Changing an antibody against ribosomal protein uL29

The target is large ribosomal subunit protein uL29 from Anaplasma: MSTVAEMEKKSSKELSERLAALRRDLIEHIFESKSGGVVNAARRSVIKKEIARVLTVLSLRKIRGENV

The starting design is an antibody Fv with these VH and VL chains: VH: QVQLVQSGGEVKKPGASVKVSCKASGYKFTSYRISWVRQAPGQGLEWMGWIRTDKGSTNYEQKFQGRVTMTTDTSTGTAYMELRSLTSDDTAVYYCARAFTFYDDDDVYQLMEVWGQGTTVTVSS VL: DIQLTQSPDSLAVSLGERATINCKSSQSLFDKYYGIYLLAWYQQKPGQPPKLLIYWANKRYSGVPDRFSGSGSGTDFTLTISSLQAEDVAVYYCQQFKGGNITFGGGTKVDIK

The two are predicted to dock like this:
């Protein structure tokens, strides 16, 4: 589990790479679910929440004028 | 088990219309889009458009705008493609394909994972 | 409009040898939101509909043998068949789906030498 505070320790580059990986995990999960797999709504929700946390940190850095 | 079965081949004269059916089975019809792709003899694949089976909305390739109509019948799980004002350049095999999307409302991602057997349409004078 | 150019137009490869097919896009196929390339590969045997092989440039579809692999980035993509088998004789197509409209490459015919 990652908190916003833990994410603030990472570079914007590291967070952007994390974000792409999380989004890829999400669409892989959706693809598996639509291909006849069992839908795991809890996992989908966890991935979406982590994405939201990363985006929050990146947005706050942009507001503060940091290099993102 | 997932299957798309298309209507039989047709011979048409120039100026006529053709309507090809695509009967889906083995999955929830409204969960996937249907794309239509054609292939002229000895030629490559040409995308014609897609239809959302849940809402009936369509996206047609520019070349076919005004000549093509795609519809569905959700009660039978069948998609239809009608091409009007046929010319000899429309002689081709017409495929339907089940298209995967990544978003409920956004269809920018199209993977055609299941294809129908194809319907040969011959347009001759 | 995004154009896809495949090369070569045809290829003859000895049984058990490596076949390499190239696809070049007129624009980058990178989707920065998902971090994927919006490119797929299809196999079409004579008299059959196309079959999905590779999606997102490098992911094998379910049931596709591991001798098939996809690679590339940006505008340059490659389909590799590591050890060509008799059943691999087909025409191979790349497909892009960036921007809502779909285009296919012109195809590459693969034969046994």
């Amino acid at each position: 589990m990652s908190t916003v505070a833990e994410m603030e320790k990472k570079s914007s580059k590291e967070l952007s790479e994390r974000l792409a990986a999380l989004r890829r995990d999400l669409i892989e999960h959706i693809f598996e679910s639509k291909s006849g797999g069992v839908v795991n709504a809890a996992r989908r929700s966890v991935i979406k929440k982590e994405i939201a946390r990363v985006l929050t940190v990146l947005s706050l850095r942009k507001i503060r004028g940091e290099n993102v | 088990q997932v299957q798309l079965v298309q209507s039989g081949g047709e011979v048409k004269k120039p100026g006529a219309s053709v309507k090809v059916s695509c009967k889906a089975s083995g999955y929830k019809f409204t969960s996937y889009r249907i794309s239509w792709v054609r292939q002229a003899p000895g030629q490559g694949l040409e995308w014609m458009g897609w239809i959302r089976t849940d809402k009936g909305s369509t996206n047609y390739e520019q070349k076919f705008q005004g000549r093509v109509t795609m519809t569905t019948d959700t009660s039978t799980g069948t998609a239809y493609m009608e091409l009007r004002s046929l010319t000899s350049d429309d002689t081709a095999v017409y495929y339907c394909a089940r298209a995967f999307t990544f978003y409920d409302d956004d269809d920018v991602y199209q993977l055609m994972e299941v294809w129908g057997q194809g319907t040969t349409v011959t347009v001759s004078s | 409009d995004i154009q896809l150019t495949q090369s070569p137009d045809s290829l003859a490869v000895s049984l058990g040898e490596r076949a390499t097919i190239n696809c070049k896009s007129s624009q980058s196929l990178f989707d920065k939101y998902y971090g994927i390339y919006l490119l797929a590969w299809y196999q079409q045997k004579p008299g059959q509909p196309p079959k999905l092989l590779i999606y997102w440039a490098n992911k094998r579809y379910s049931g596709v043998p591991d001798r098939f692999s996809g690679s590339g980035s940006g505008t340059d993509f490659t389909l590799t068949i590591s050890s060509l088998q008799a059943e691999d004789v087909a025409v191979y197509y790349c497909q892009q789906f960036k921007g809502g409209n779909i285009t296919f490459g012109g195809g590459t015919k693969v034969d046994i030498k």

Residues are numbered sequentially along each chain. Every structure and binding effect here is computed, and none comes from the laboratory. The starting design has no settled position on the target. It is our first reference, the design to which changes are made and against which each variant is judged.

Does VH T101S with VL Y34N/I36L push predicted affinity up or down?

Result: Down. The changes trim a methyl group in CDR-H3 and, in CDR-L1, replace a ring with an amide and reshape a branched side chain. Neither design docks reliably, so contacts cannot explain the drop.

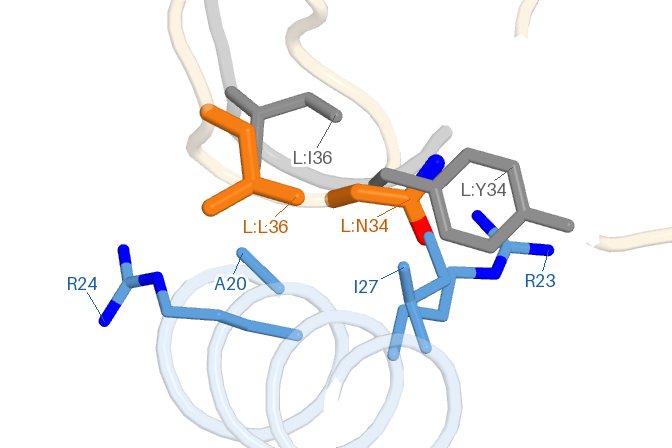
VL Y34N/I36L near target A20, R23, R24 and I27, with old side chains gray, new ones orange and target residues blue. Only one of the repeated predictions is pictured each time, with dashes for its possible hydrogen bonds; the description keeps to bonds found in a majority of the models.

Should VH F102N with VL Y33E/I36R be avoided?

Result: Yes, predicted binding drops. Three aromatic or aliphatic loop residues become polar or charged. Losing nonpolar surface may matter, but the placement remains uncertain.

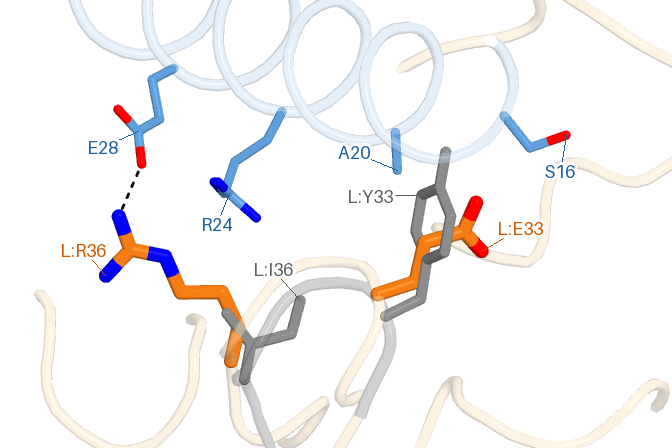
VL Y33E/I36R with target S16, A20, R24 and E28, the old binder laid onto the new pose.

Does VH T101V/E113D with VL Y33H help or hurt?

Result: Neither, in the prediction. CDR-H3 trades a hydroxyl for a methyl and shortens an acid, while CDR-L1 takes a smaller ring. The antibody still finds no definite site, and the reference stays.

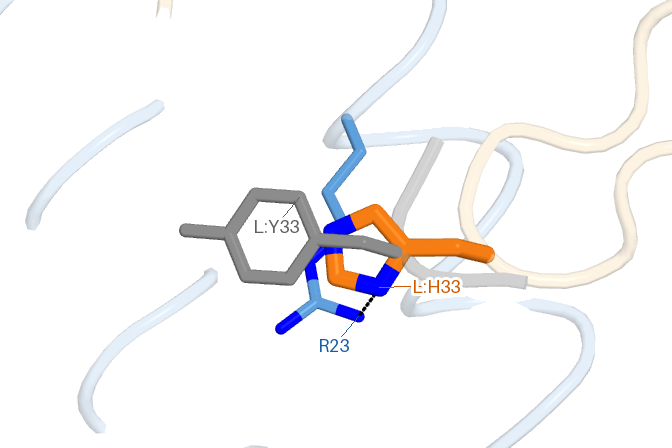
VL Y33H beside target R23.

Does the variant with VH L111M and VL I36Y outperform the reference?

Result: No, it is predicted to underperform. A flexible methionine enters CDR-H3 and a bulky ring enters CDR-L1, with no dependable interface to show which is responsible.

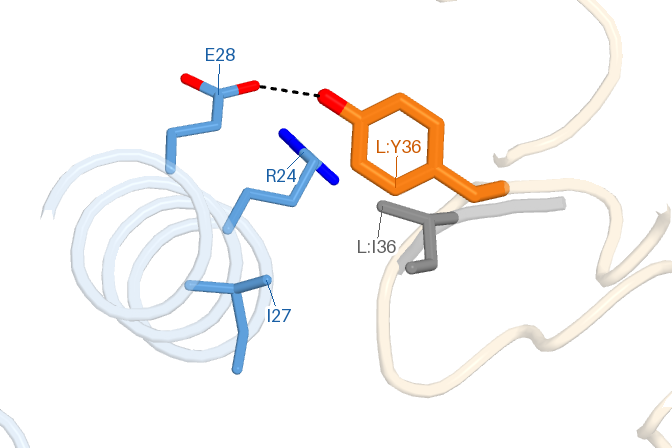
VL I36Y with target R24, I27 and E28.

Does VL Y34F/G35Y give the target a stronger predicted partner?

Result: No, a weaker one. CDR-L1 loses a hydroxyl, and its glycine gives way to a large ring. That could restrict the loop's backbone, though the docking is too uncertain to tell.

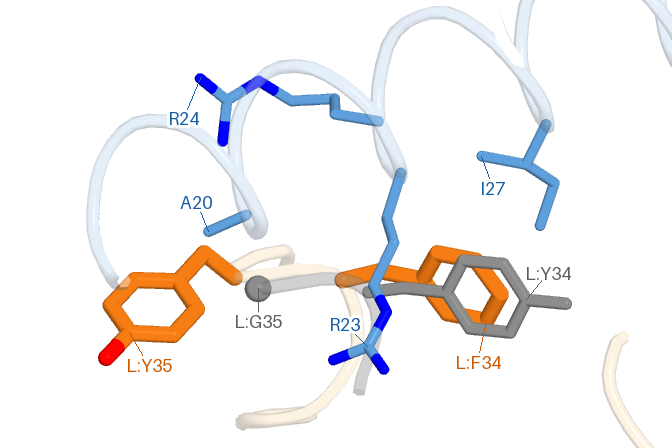
VL Y34F/G35Y with target A20, R23, R24 and I27.

Which way does VL Y33Q/Y34F move computed affinity?

Result: Down. The neighboring CDR-L1 tyrosines become an amide and a plain aromatic ring. Again there are no trustworthy contacts to compare.

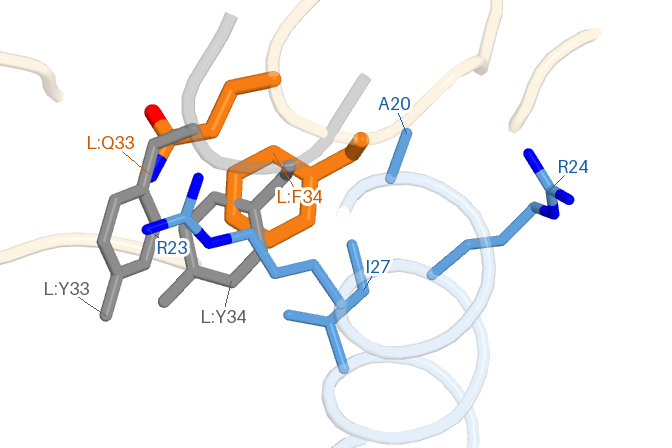
VL Y33Q/Y34F with target A20, R23, R24 and I27.

Is VH Y32F/F102Y a pair to avoid?

Result: No, it boosts predicted binding and becomes the reference. A hydroxyl leaves CDR-H1, another appears in CDR-H3, and the antibody now settles on a helical stretch of the target. VH F32 lies against target K34, and VH Y102 against target I27 and I30. Rings suit both aliphatic side chains and the hydrocarbon stem of lysine, but neither change can be credited alone.

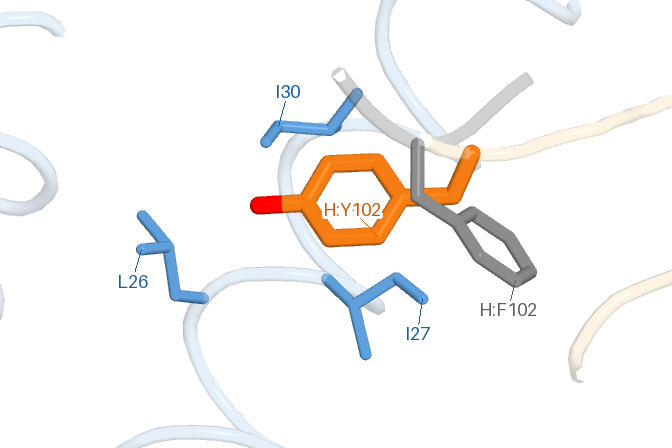
VH F102Y with target L26, I27 and I30.

Does VL Y61V help or hurt?

Result: It hurts predicted binding. This CDR-L2 tyrosine rests against target F31 in the reference, and with valine the placement becomes unreliable. The short side chain probably cannot replace the contact between two rings.

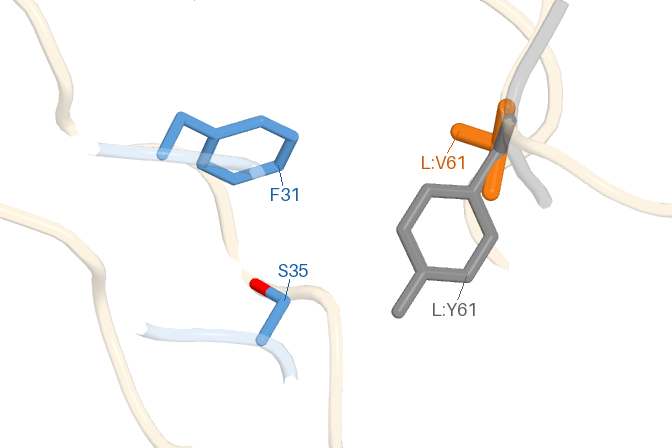
VL Y61V with target F31 and S35.

Does the VH Y109H variant bind better than the reference in the model?

Result: No, they perform alike, and the tyrosine stays. It touches target I27 from CDR-H3, whereas histidine makes no consistent contact. That contact appears dispensable, perhaps because other residues also cover target I27.

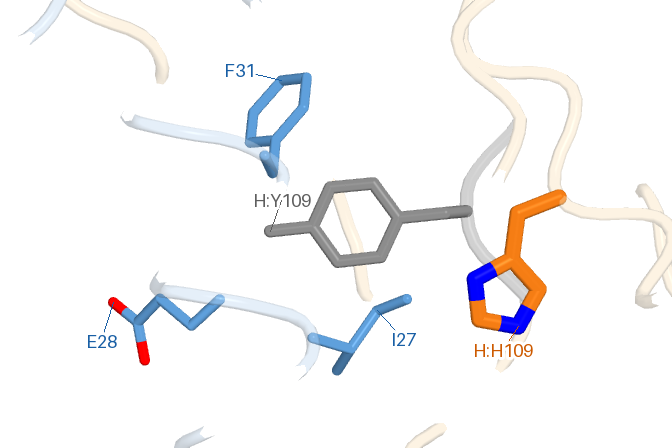
VH Y109H with target I27, E28 and F31.

Would VL Y33L make a stronger partner for the target?

Result: No, a weaker one is predicted. The tyrosine both lies against target R23 and hydrogen bonds to it, and with leucine the docking loses definition. Leucine has neither a flat ring nor a polar group to offer arginine, and either loss could matter.

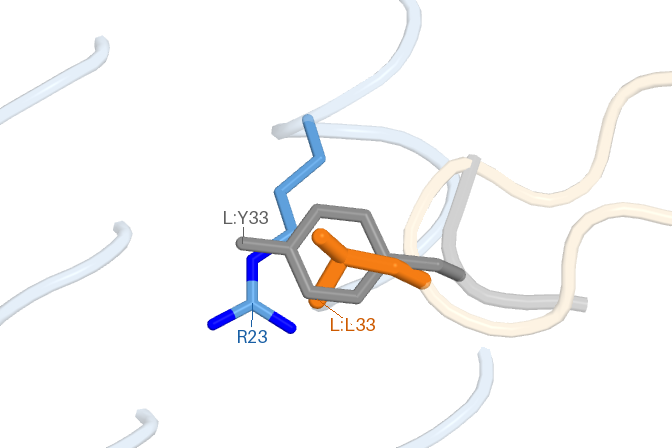
VL Y33L beside target R23.

Would you expect VH Y102L with VL Y55L to raise or lower affinity?

Result: The model lowers it. In the reference, VH Y102 covers target I27 and I30, while the framework residue VL Y55 meets target F31. The double leucine variant has no clear position, suggesting that at least one site needs more than a nonpolar side chain.

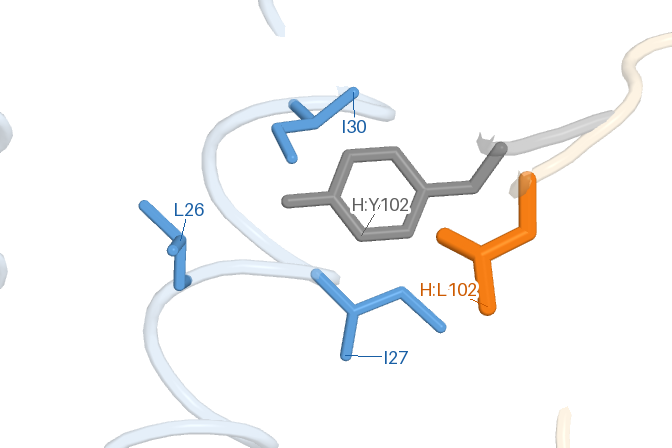
VH Y102L with target L26, I27 and I30.

Should we steer clear of VL W56H?

Result: Yes, computed binding falls. The CDR-L2 tryptophan spans target R24, I27 and E28, and with histidine the antibody no longer docks convincingly. The smaller, more polar ring probably cannot cover that much of the helix.

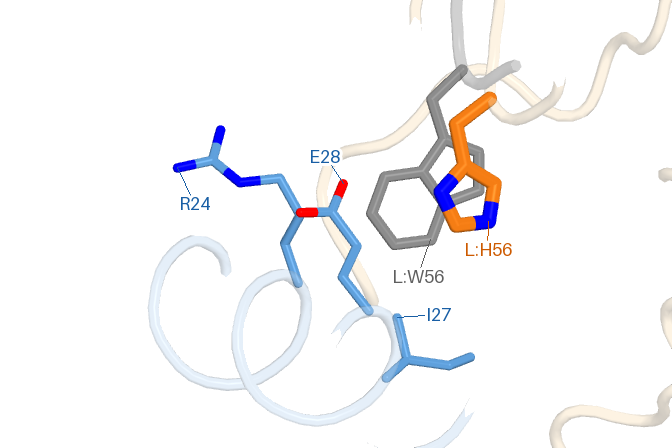
VL W56H with target R24, I27 and E28.

Is VL I36A a help or a hindrance?

Result: A large help to predicted binding, and it becomes the reference. Isoleucine presses against target R24, which alanine only grazes. Meanwhile VL Y34 gains packing and a backbone hydrogen bond with that arginine, and VL K59 comes against target E28. Removing bulk seems to let CDR-L1 seat more closely, so giving up one contact can make room for others.

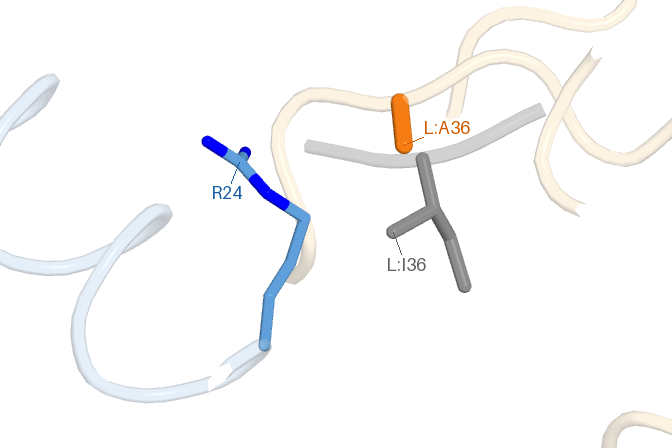
VL I36A beside target R24.

Does VH Y102F with VL F30Y/Y34N outperform the reference?

Result: No, it is predicted to do far worse, with no reliable docking. In the reference, VH Y102 touches target I27, VL F30 has no regular contact, and VL Y34 stretches across target R23, R24 and I27. Losing that last ring is a plausible cause, but the three changes are not separated.

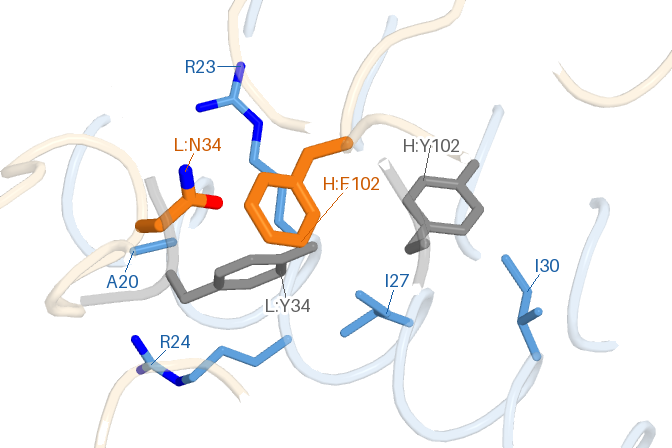
VL Y34N and VH Y102F with target A20, R23, R24, I27 and I30.

Does the target get a stronger partner from VH R98W with VL Y34F?

Result: No, a far weaker one in the prediction, and its placement is uncertain. VH R98, at the base of CDR-H3, only brushes target S35, but tryptophan there might disturb the loop. VL F34 keeps the ring, and the hydrogen bond to target R24 comes from the backbone, so the contacts do not readily explain the loss.

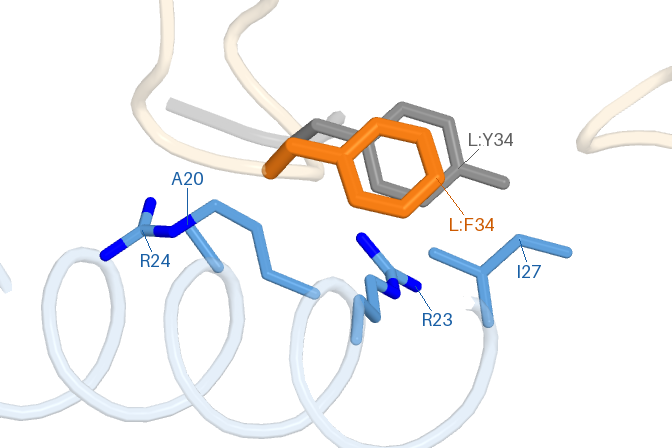
VL Y34F with target A20, R23, R24 and I27, the variant laid onto the earlier design's pose.

Does VL Y34Q/A36W send predicted affinity up or down?

Result: Far down, and the antibody loses its defined position. Glutamine removes the ring lying across target R23, R24 and I27, while tryptophan adds bulk where alanine just reaches target R24. Lost packing and crowding could each contribute.

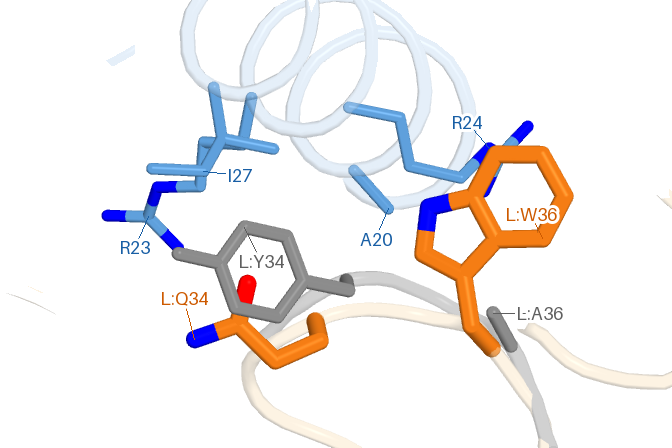
VL Y34Q/A36W with target A20, R23, R24 and I27, the variant laid onto the earlier design's pose.

Should VH Y102F/L111I/E113D be avoided?

Result: No, it improves predicted binding and is carried forward. Within CDR-H3, VH F102 keeps the contact with target I27, and the shorter VH D113 keeps the one with target F31. VH I111 reaches target F31, which leucine does not steadily touch. VH F32 and VL Y55 also gain contact with that ring, and VH S31 with target K34, while VL W56 stops packing against target E28. A closer fit around target F31 may explain the gain, though no single change is isolated.

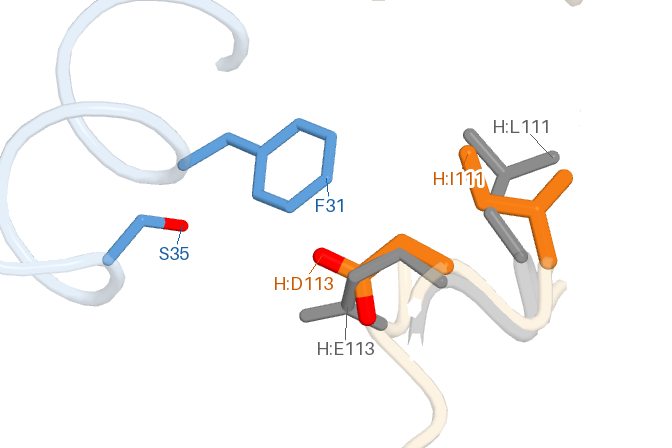
VH L111I/E113D with target F31 and S35.

This last variant is the best overall, predicted to bind far better than the start and with a confidently modelled interface. It carries VH Y32F/L111I/E113D and VL I36A, with VH 102 back at its original phenylalanine.

Its sequences are: VH: QVQLVQSGGEVKKPGASVKVSCKASGYKFTSFRISWVRQAPGQGLEWMGWIRTDKGSTNYEQKFQGRVTMTTDTSTGTAYMELRSLTSDDTAVYYCARAFTFYDDDDVYQIMDVWGQGTTVTVSS VL: DIQLTQSPDSLAVSLGERATINCKSSQSLFDKYYGAYLLAWYQQKPGQPPKLLIYWANKRYSGVPDRFSGSGSGTDFTLTISSLQAEDVAVYYCQQFKGGNITFGGGTKVDIK

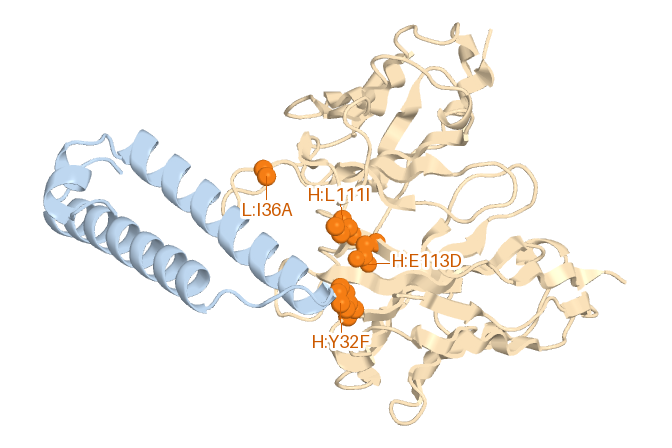
The final complex, with the target pale blue, the binder pale orange and side chains that differ from the start as orange spheres.

So what does this target want? The predictions favor aromatic and aliphatic side chains over the helical face formed by target I27, I30 and F31. VH F100 spans all three and target K34, while VH F32, I111 and D113 and VL Y55 and Y61 surround target F31. At VH 102, either phenylalanine or tyrosine serves against target I27.

Around that patch, the predictions favor rings and polar partners for the charged residues. VL Y33 and Y34 lie against target R23, and the backbones of VL Y34 and G35 hydrogen bond to target R24. VL W56 covers target R24 and I27 and hydrogen bonds to target E28, which also forms a salt bridge with VL K59. The backbone of VH S31 hydrogen bonds to target K34.

The clearest single preference is for a small side chain, alanine, at VL 36. The predictions argue against bulk there, and against leucine at VL 33, histidine at VL 56 or valine at VL 61. They also favor keeping VL Y34, although its replacements always come with other changes.